The chemical problem at this site, on a bacterial IstB-like ATP-binding domain, was to cover a mixed surface, where helices and strands present greasy side chains among polar and charged ones. The starting minibinder, 94 residues long, met it mainly with its fourth and fifth helices and a loop.

Target sequence: MNLLIIGKTGCGKTYLACALAHKACLSGLTSKYYRLARLFEELKIAKAGGTYPNFLSQIAKIDLLILDDWGLSQPDSDQRKDLLEILDDRYQNKSTLITSQLPIAHWHEHLNDATLADAILDRVVHNSMRIELQCDDSMRKRKKSLQTKSS

Starting binder: GRERFERLVRRLRRAGFLEPTAVLLADLRVSSDPRAVLRRYVERGEITPDEAKWYGMIAQALTMLEEFESLGITPDASDEEIREAFERAQEASQ

Structure prediction before any mutation:
Amino acid sequence: MNLLIIGKTGCGKTYLACALAHKACLSGLTSKYYRLARLFEELKIAKAGGTYPNFLSQIAKIDLLILDDWGLSQPDSDQRKDLLEILDDRYQNKSTLITSQLPIAHWHEHLNDATLADAILDRVVHNSMRIELQCDDSMRKRKKSLQTKSS
Amino acid sequence: GRERFERLVRRLRRAGFLEPTAVLLADLRVSSDPRAVLRRYVERGEITPDEAKWYGMIAQALTMLEEFESLGITPDASDEEIREAFERAQEASQ
């Protein structure tokens, strides 16, 4: 089962995701954190270097895979296919944790390919738990003000 | 007690959790038997058995966050600072 953490920037999504990754490691599980854009860069390098199947195999074995900042930038055609490969290998086998500022209702449009979007979301969202984090702008502004006024 | 429960719910709401989640996590934190709490939520149909596993892990991770303050990680840190600190802590725990 996957975990989806949804909320605006600055509402603690990365903080919670990293705490869960660390807890998994302390419990004897493997975990790996990726900003999604960095993962795409590593996949591109693996393809160029002939190590793509090995990289996919390593990703498939991770007990808790964290994909941070989903929806920040729109994936291209190769990136959508790479996502499907990764998620398909992990489906019903390992847990994937996704953080996003984009509400789940907008993910299909964001993927910008109806067929690949259906396949990807079927493997990510269908069997998932959802956590929404909220914080207001006045709380963020108050914390900044207190930090700058401390004397 | 009820006062401790209410304080935990308020703290979790300030951390960003929506109220149903904050209430569930607070129930876990004040209970001497968190597994029994989760079983009751499943029996009432409020969560699934698989969701119960995630809530258990989240509750444990939140308890662990006090340890992270000793590593220099704070709730005020930027997302970049948080990622760097956790990566450093993971490498050190190897």

Every structure here was computed, and every verdict on binding rests on a prediction, not a measurement. All swaps were made in the binder, each trial building on the current lead, initially the starting design.

## Trial 1: positions 58 and 64

With phenylalanine in place of Ile58 and asparagine in place of Met64, the binder was predicted to bind far worse. Ile58 had rested against target Leu20 and Ile131, and Met64 against target Ala19, His22 and Lys23. The variant could not be placed reliably, so crowding by the ring and loss of nonpolar surface were only guesses.

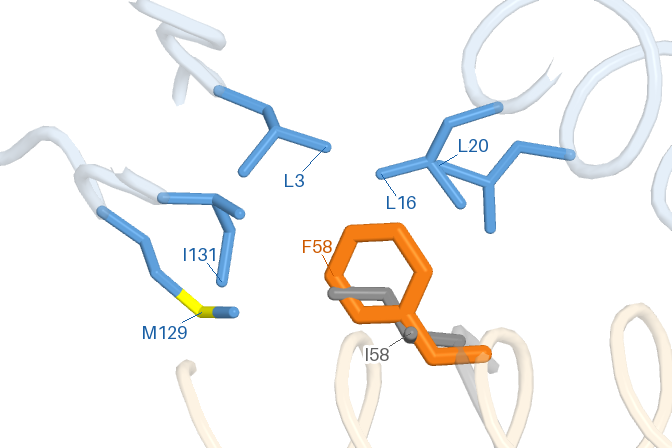
Phenylalanine in place of Ile58 near target Leu20 and Ile131, with the old side chain gray, the new one orange and target residues blue. Throughout, dashed lines are the polar contacts of just the one model drawn; a bond that most other predictions lack is treated as absent in the text.

## Trial 2: positions 15 and 83

Arginine in place of Ala15 and glutamate in place of Arg83 were predicted to strengthen binding. Glu83 kept the contact with target Tyr33 while removing a positive charge near target Arg35. Arg15 only grazed the target, and binder Glu69 gained a hydrogen bond to target Tyr15. Charge relief was plausible, but neither swap was tested alone. This became the current lead.

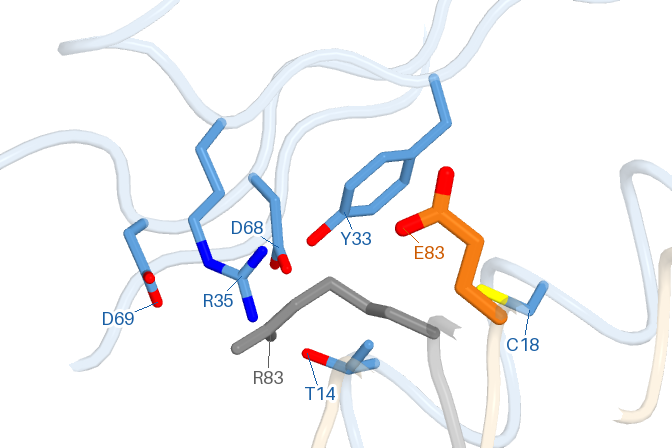
Glutamate in place of Arg83, near target Tyr33 and Arg35.

## Trial 3: positions 50 and 54

Predicted affinity fell sharply with phenylalanine in place of Asp50 and valine in place of Trp54. The tryptophan had hydrogen-bonded to the target's Met1 backbone and spanned its Met1, Asn2, Leu3, Ser95 and Met129. Valine reached only Leu3 and Met129, and Phe50 merely kept the contact with Met1. The smaller side chain probably left this patch underfilled.

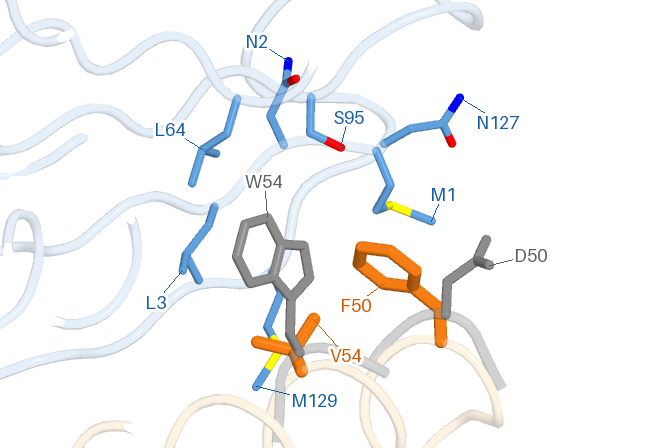
Valine in place of Trp54 and phenylalanine in place of Asp50, near target Met1, Leu3 and Met129.

## Trial 4: positions 50 and 69

Phenylalanine in place of both Asp50 and Glu69 was predicted to weaken binding greatly. Phe50 added contacts with target Ser128 and Met129, but binder Trp54 lost its hydrogen bond. Phe69 gave up the bond to target Tyr15 and found no lasting partner. Extra nonpolar surface apparently did not repay these losses.

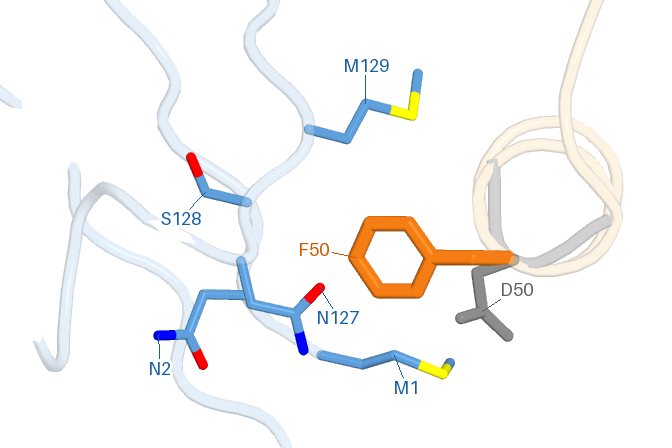
Phenylalanine in place of Asp50, near target Met1, Ser128 and Met129.

## Trial 5: positions 54 and 55

A binder with histidine in place of Trp54 and isoleucine in place of Tyr55 was predicted to bind much worse. Both original rings had lain against target Met129, the tyrosine also touching Ile131. The smaller replacements may have covered the strand poorly, but there was no trustworthy pose to inspect.

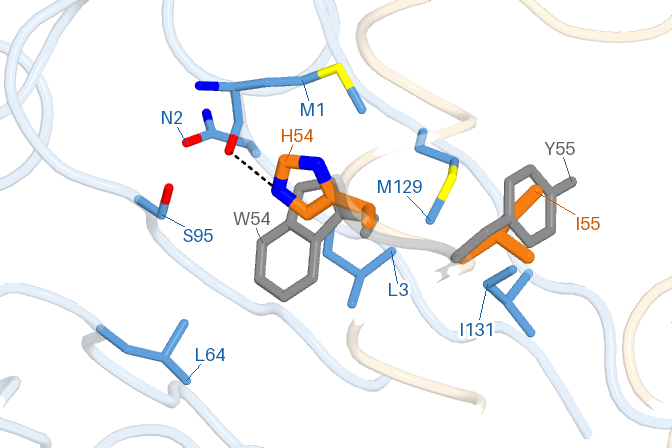
Histidine in place of Trp54 and isoleucine in place of Tyr55, near target Met1, Met129 and Ile131.

## Trial 6: positions 18 and 90

Tyrosine in place of Leu18, with methionine in place of Gln90, lowered predicted affinity. Met90 kept target His22 and added Cys25. In the binder's loop, however, Tyr18 only brushed target Glu132 and Gln134, where leucine had sat closely, perhaps the costlier change.

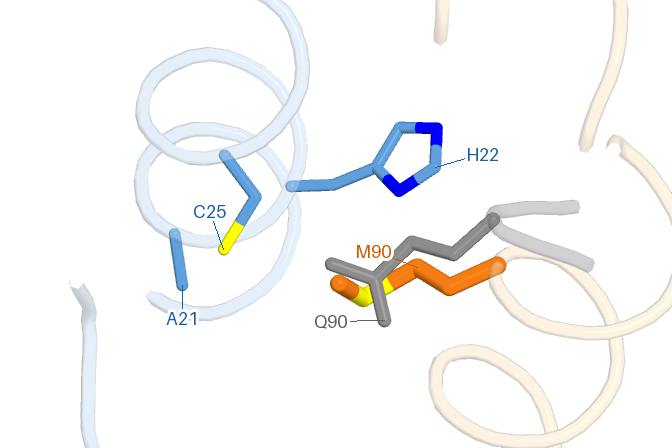
Methionine in place of Gln90, near target His22 and Cys25.

## Trial 7: positions 64 and 65

With isoleucine in place of Met64 and methionine in place of Leu65, predicted affinity rose substantially. Ile64 retained only target Lys23, but Met65 added target Leu16 to Tyr15 and Ala19. Target Tyr15 traded its bond to binder Glu69 for one to the Ile73 backbone, and gained a contact with binder Phe68. Methionine's flexible reach may have improved the fit, though the swaps shared the credit. This became the current lead.

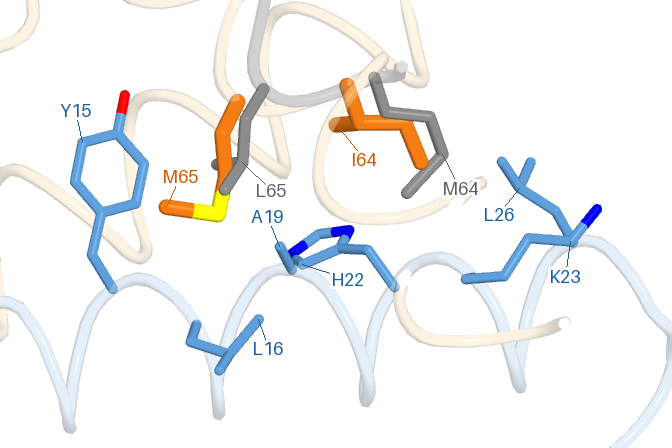
Isoleucine in place of Met64 and methionine in place of Leu65, near target Tyr15, Leu16, Ala19 and Lys23.

## Trial 8: positions 60 and 86

Phenylalanine in place of Gln60 and isoleucine in place of Phe86 were predicted to weaken binding. Phe60 still touched target Lys23 but could not hydrogen-bond to it. Phe86 had covered target Tyr15, Cys18, Ala19 and His22, whereas isoleucine kept only Cys18 and shifted toward Ala21 and Tyr33. Either loss could have mattered.

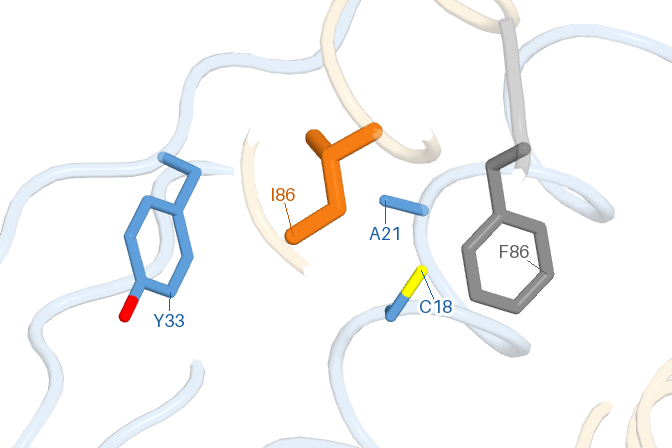
Isoleucine in place of Phe86 near target Cys18, Ala21 and Tyr33, with the old binder overlaid on the new pose.

## Trial 9: positions 65 and 86

The binder was predicted to bind far worse with proline in place of Met65 and tyrosine in place of Phe86. Proline, which tends to disrupt helices, held none of methionine's contacts, and binder Ile73 lost its hydrogen bond. Tyr86 bonded to target Ser31 but left Tyr15, Ala19 and His22, suggesting a poorer seat on the target helix.

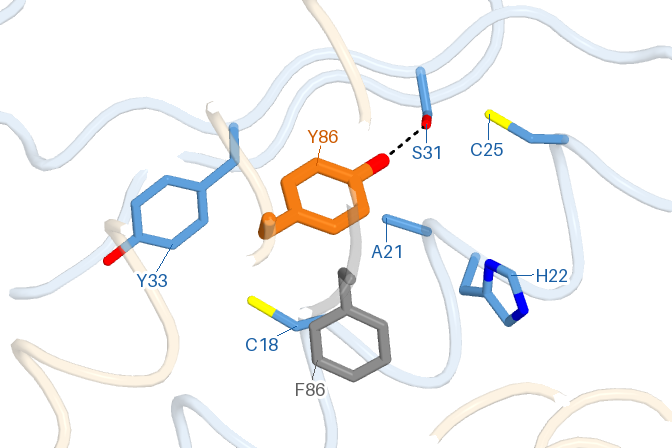
Tyrosine in place of Phe86 near target Cys18, Ser31 and Tyr33, with the old binder overlaid on the new pose.

## Trial 10: positions 55 and 65

Predicted affinity fell with phenylalanine in place of Tyr55 and leucine in place of Met65. Phe55 kept target Met129 and added Ile131. Leu65 fell short of target Leu16, and binder Phe68 left target Tyr15. This supported the value of methionine's reach without isolating it.

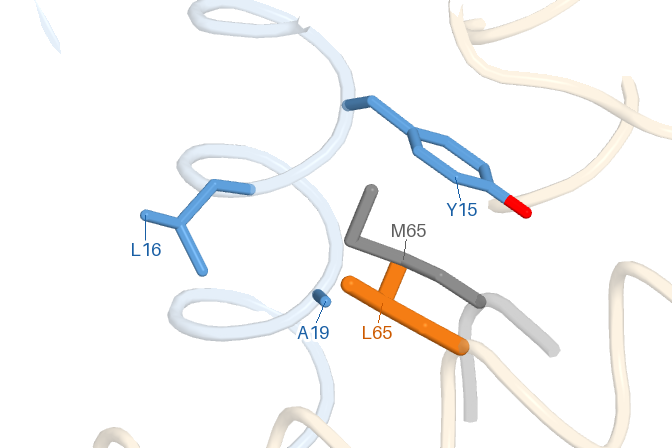
Leucine in place of Met65, near target Tyr15, Leu16 and Ala19.

## Trial 11: positions 75 and 86

Leucine in place of both Pro75 and Phe86 brought a large fall in predicted affinity. Leu75 touched target Tyr15 as proline had, though it may have loosened the binder's loop. Leu86 met only target Cys18 and Tyr33, again suggesting that a branched side chain could not match the ring's coverage.

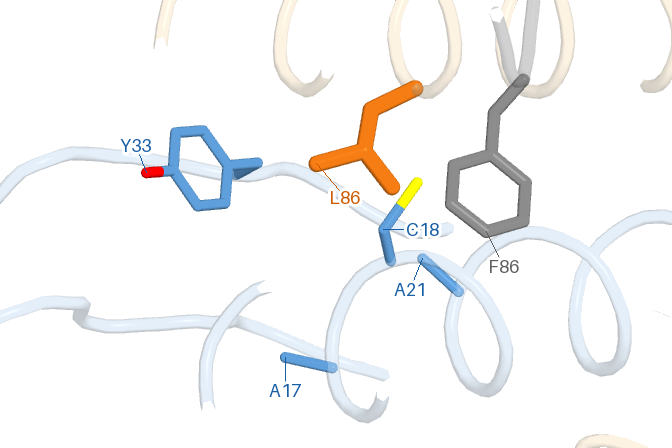
Leucine in place of Phe86 near target Cys18 and Tyr33, with the old binder overlaid on the new pose.

## Trial 12: positions 15 and 58

With tyrosine in place of Arg15 and leucine in place of Ile58, the binder was predicted to bind worse. The tyrosine hydrogen-bonded to the target's Gly12 backbone and lay against Leu133, while Leu58 added target Leu16 to Leu20 and Ile131. These added contacts did not explain the decline.

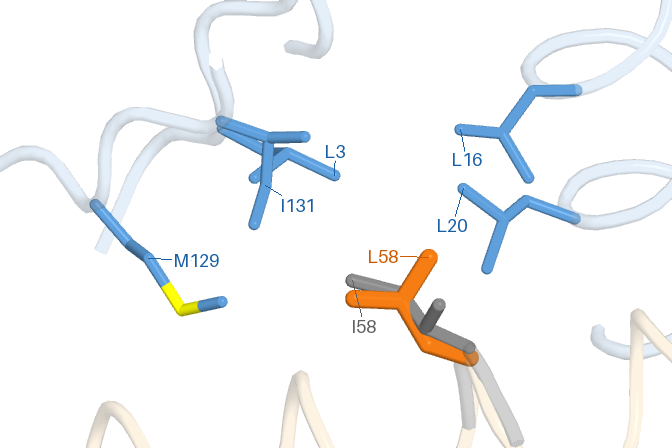
Leucine in place of Ile58, near target Leu16, Leu20 and Ile131.

## Trial 13: positions 54 and 65

Isoleucine in place of Trp54 and valine in place of Met65 were predicted to weaken binding severely. Ile54 lost the hydrogen bond to target Met1 and the contacts with Asn2 and Ser95. Val65 reached only target Tyr15. Both were nonpolar but probably too short.

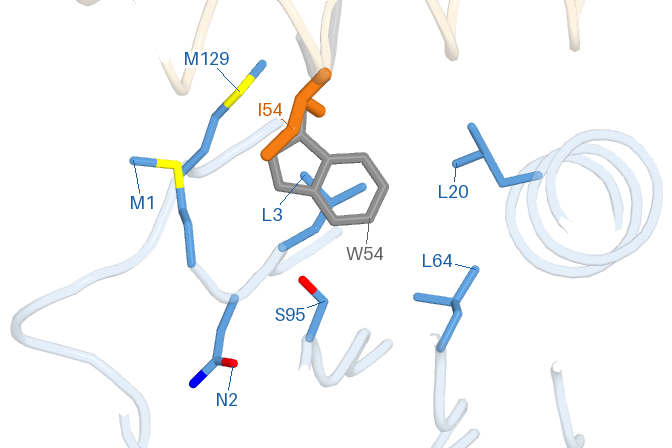
Isoleucine in place of Trp54, near target Met1, Leu3 and Met129.

## Trial 14: positions 64 and 90

Glutamine in place of Ile64, with lysine in place of Gln90, reduced predicted affinity. Gln64 left target Lys23 to hydrogen-bond with His22, while Lys90 lost that same kind of bond, resting against His22 and Cys25. Target Tyr15 regained binder Glu69 but lost Phe68 and Ile73, apparently a poor exchange.

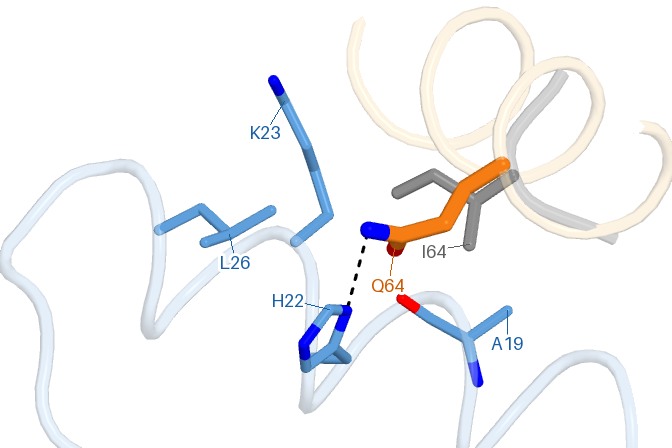
Glutamine in place of Ile64, near target His22 and Lys23.

## Trial 15: positions 71 and 83

A binder with glutamate in place of Leu71 and arginine in place of Glu83 was predicted to bind better. Neither residue at 71 held on to the target, and Arg83 kept target Tyr33 while restoring the like charge near Arg35. The contacts did not account for the gain, which cast doubt on charge relief in trial 2. This became the current lead.

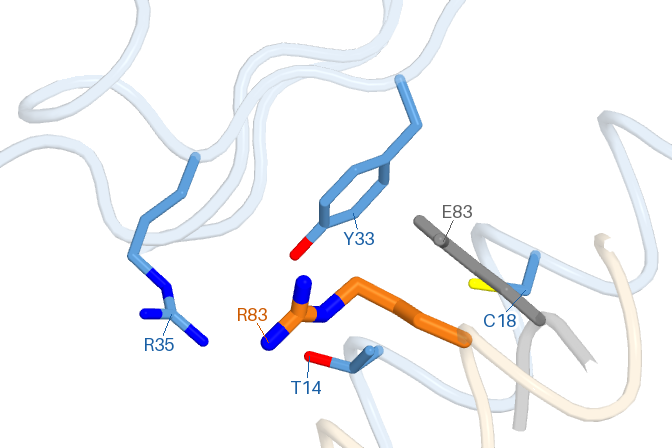
Arginine in place of Glu83, near target Tyr33 and Arg35.

## Trial 16: positions 65 and 80

Predicted affinity fell steeply with glycine in place of Met65 and aspartate in place of Glu80. Gly65 made a backbone hydrogen bond to target Tyr15 but had no side chain to cover Leu16 and Ala19. The shorter Asp80 lost the salt bridge to target Arg35. Both losses probably contributed.

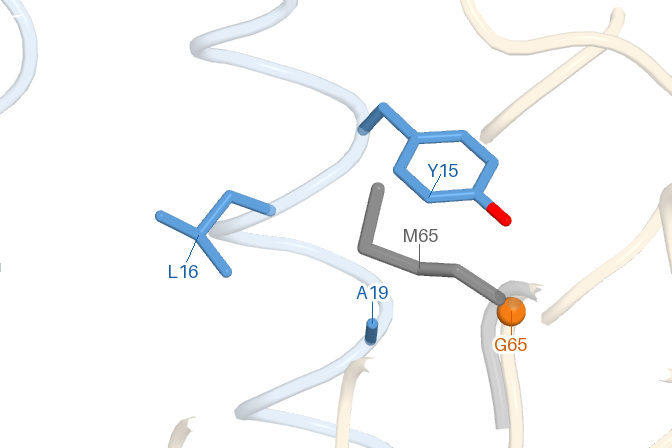
Glycine in place of Met65, near target Tyr15, Leu16 and Ala19.

## What the target asked of a binder

The best design came from trial 15 and was predicted to bind far better than the start. It carried Arg15, Ile64, Met65 and Glu71, with position 83 back at arginine.

Final binder: GRERFERLVRRLRRRGFLEPTAVLLADLRVSSDPRAVLRRYVERGEITPDEAKWYGMIAQALTIMEEFESEGITPDASDEEIREAFERAQEASQ

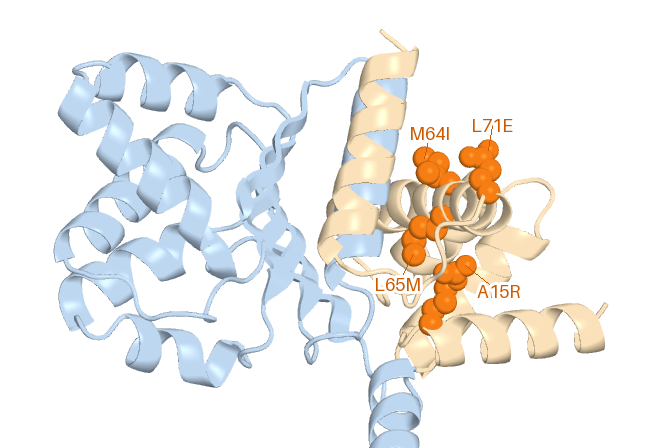
The final complex, with the target pale blue, the binder pale orange and side chains that differ from the start as orange spheres.

Although swaps came in pairs, the predictions consistently favored three large binder side chains: tryptophan at 54, covering and hydrogen-bonding to the target's amino terminus; methionine at 65, reaching target Tyr15, Leu16 and Ala19; and phenylalanine at 86, lying along the same target helix. On thinner evidence, they favored isoleucine at 58 and 64, leucine at 18, glutamine at 60 for target Lys23, and glutamate at 80 for target Arg35. Position 83 accepted either charge. The changes to avoid, by these predictions, were smaller residues at 54, 65 or 86, helix breakers at 65, and added rings that cost existing hydrogen bonds.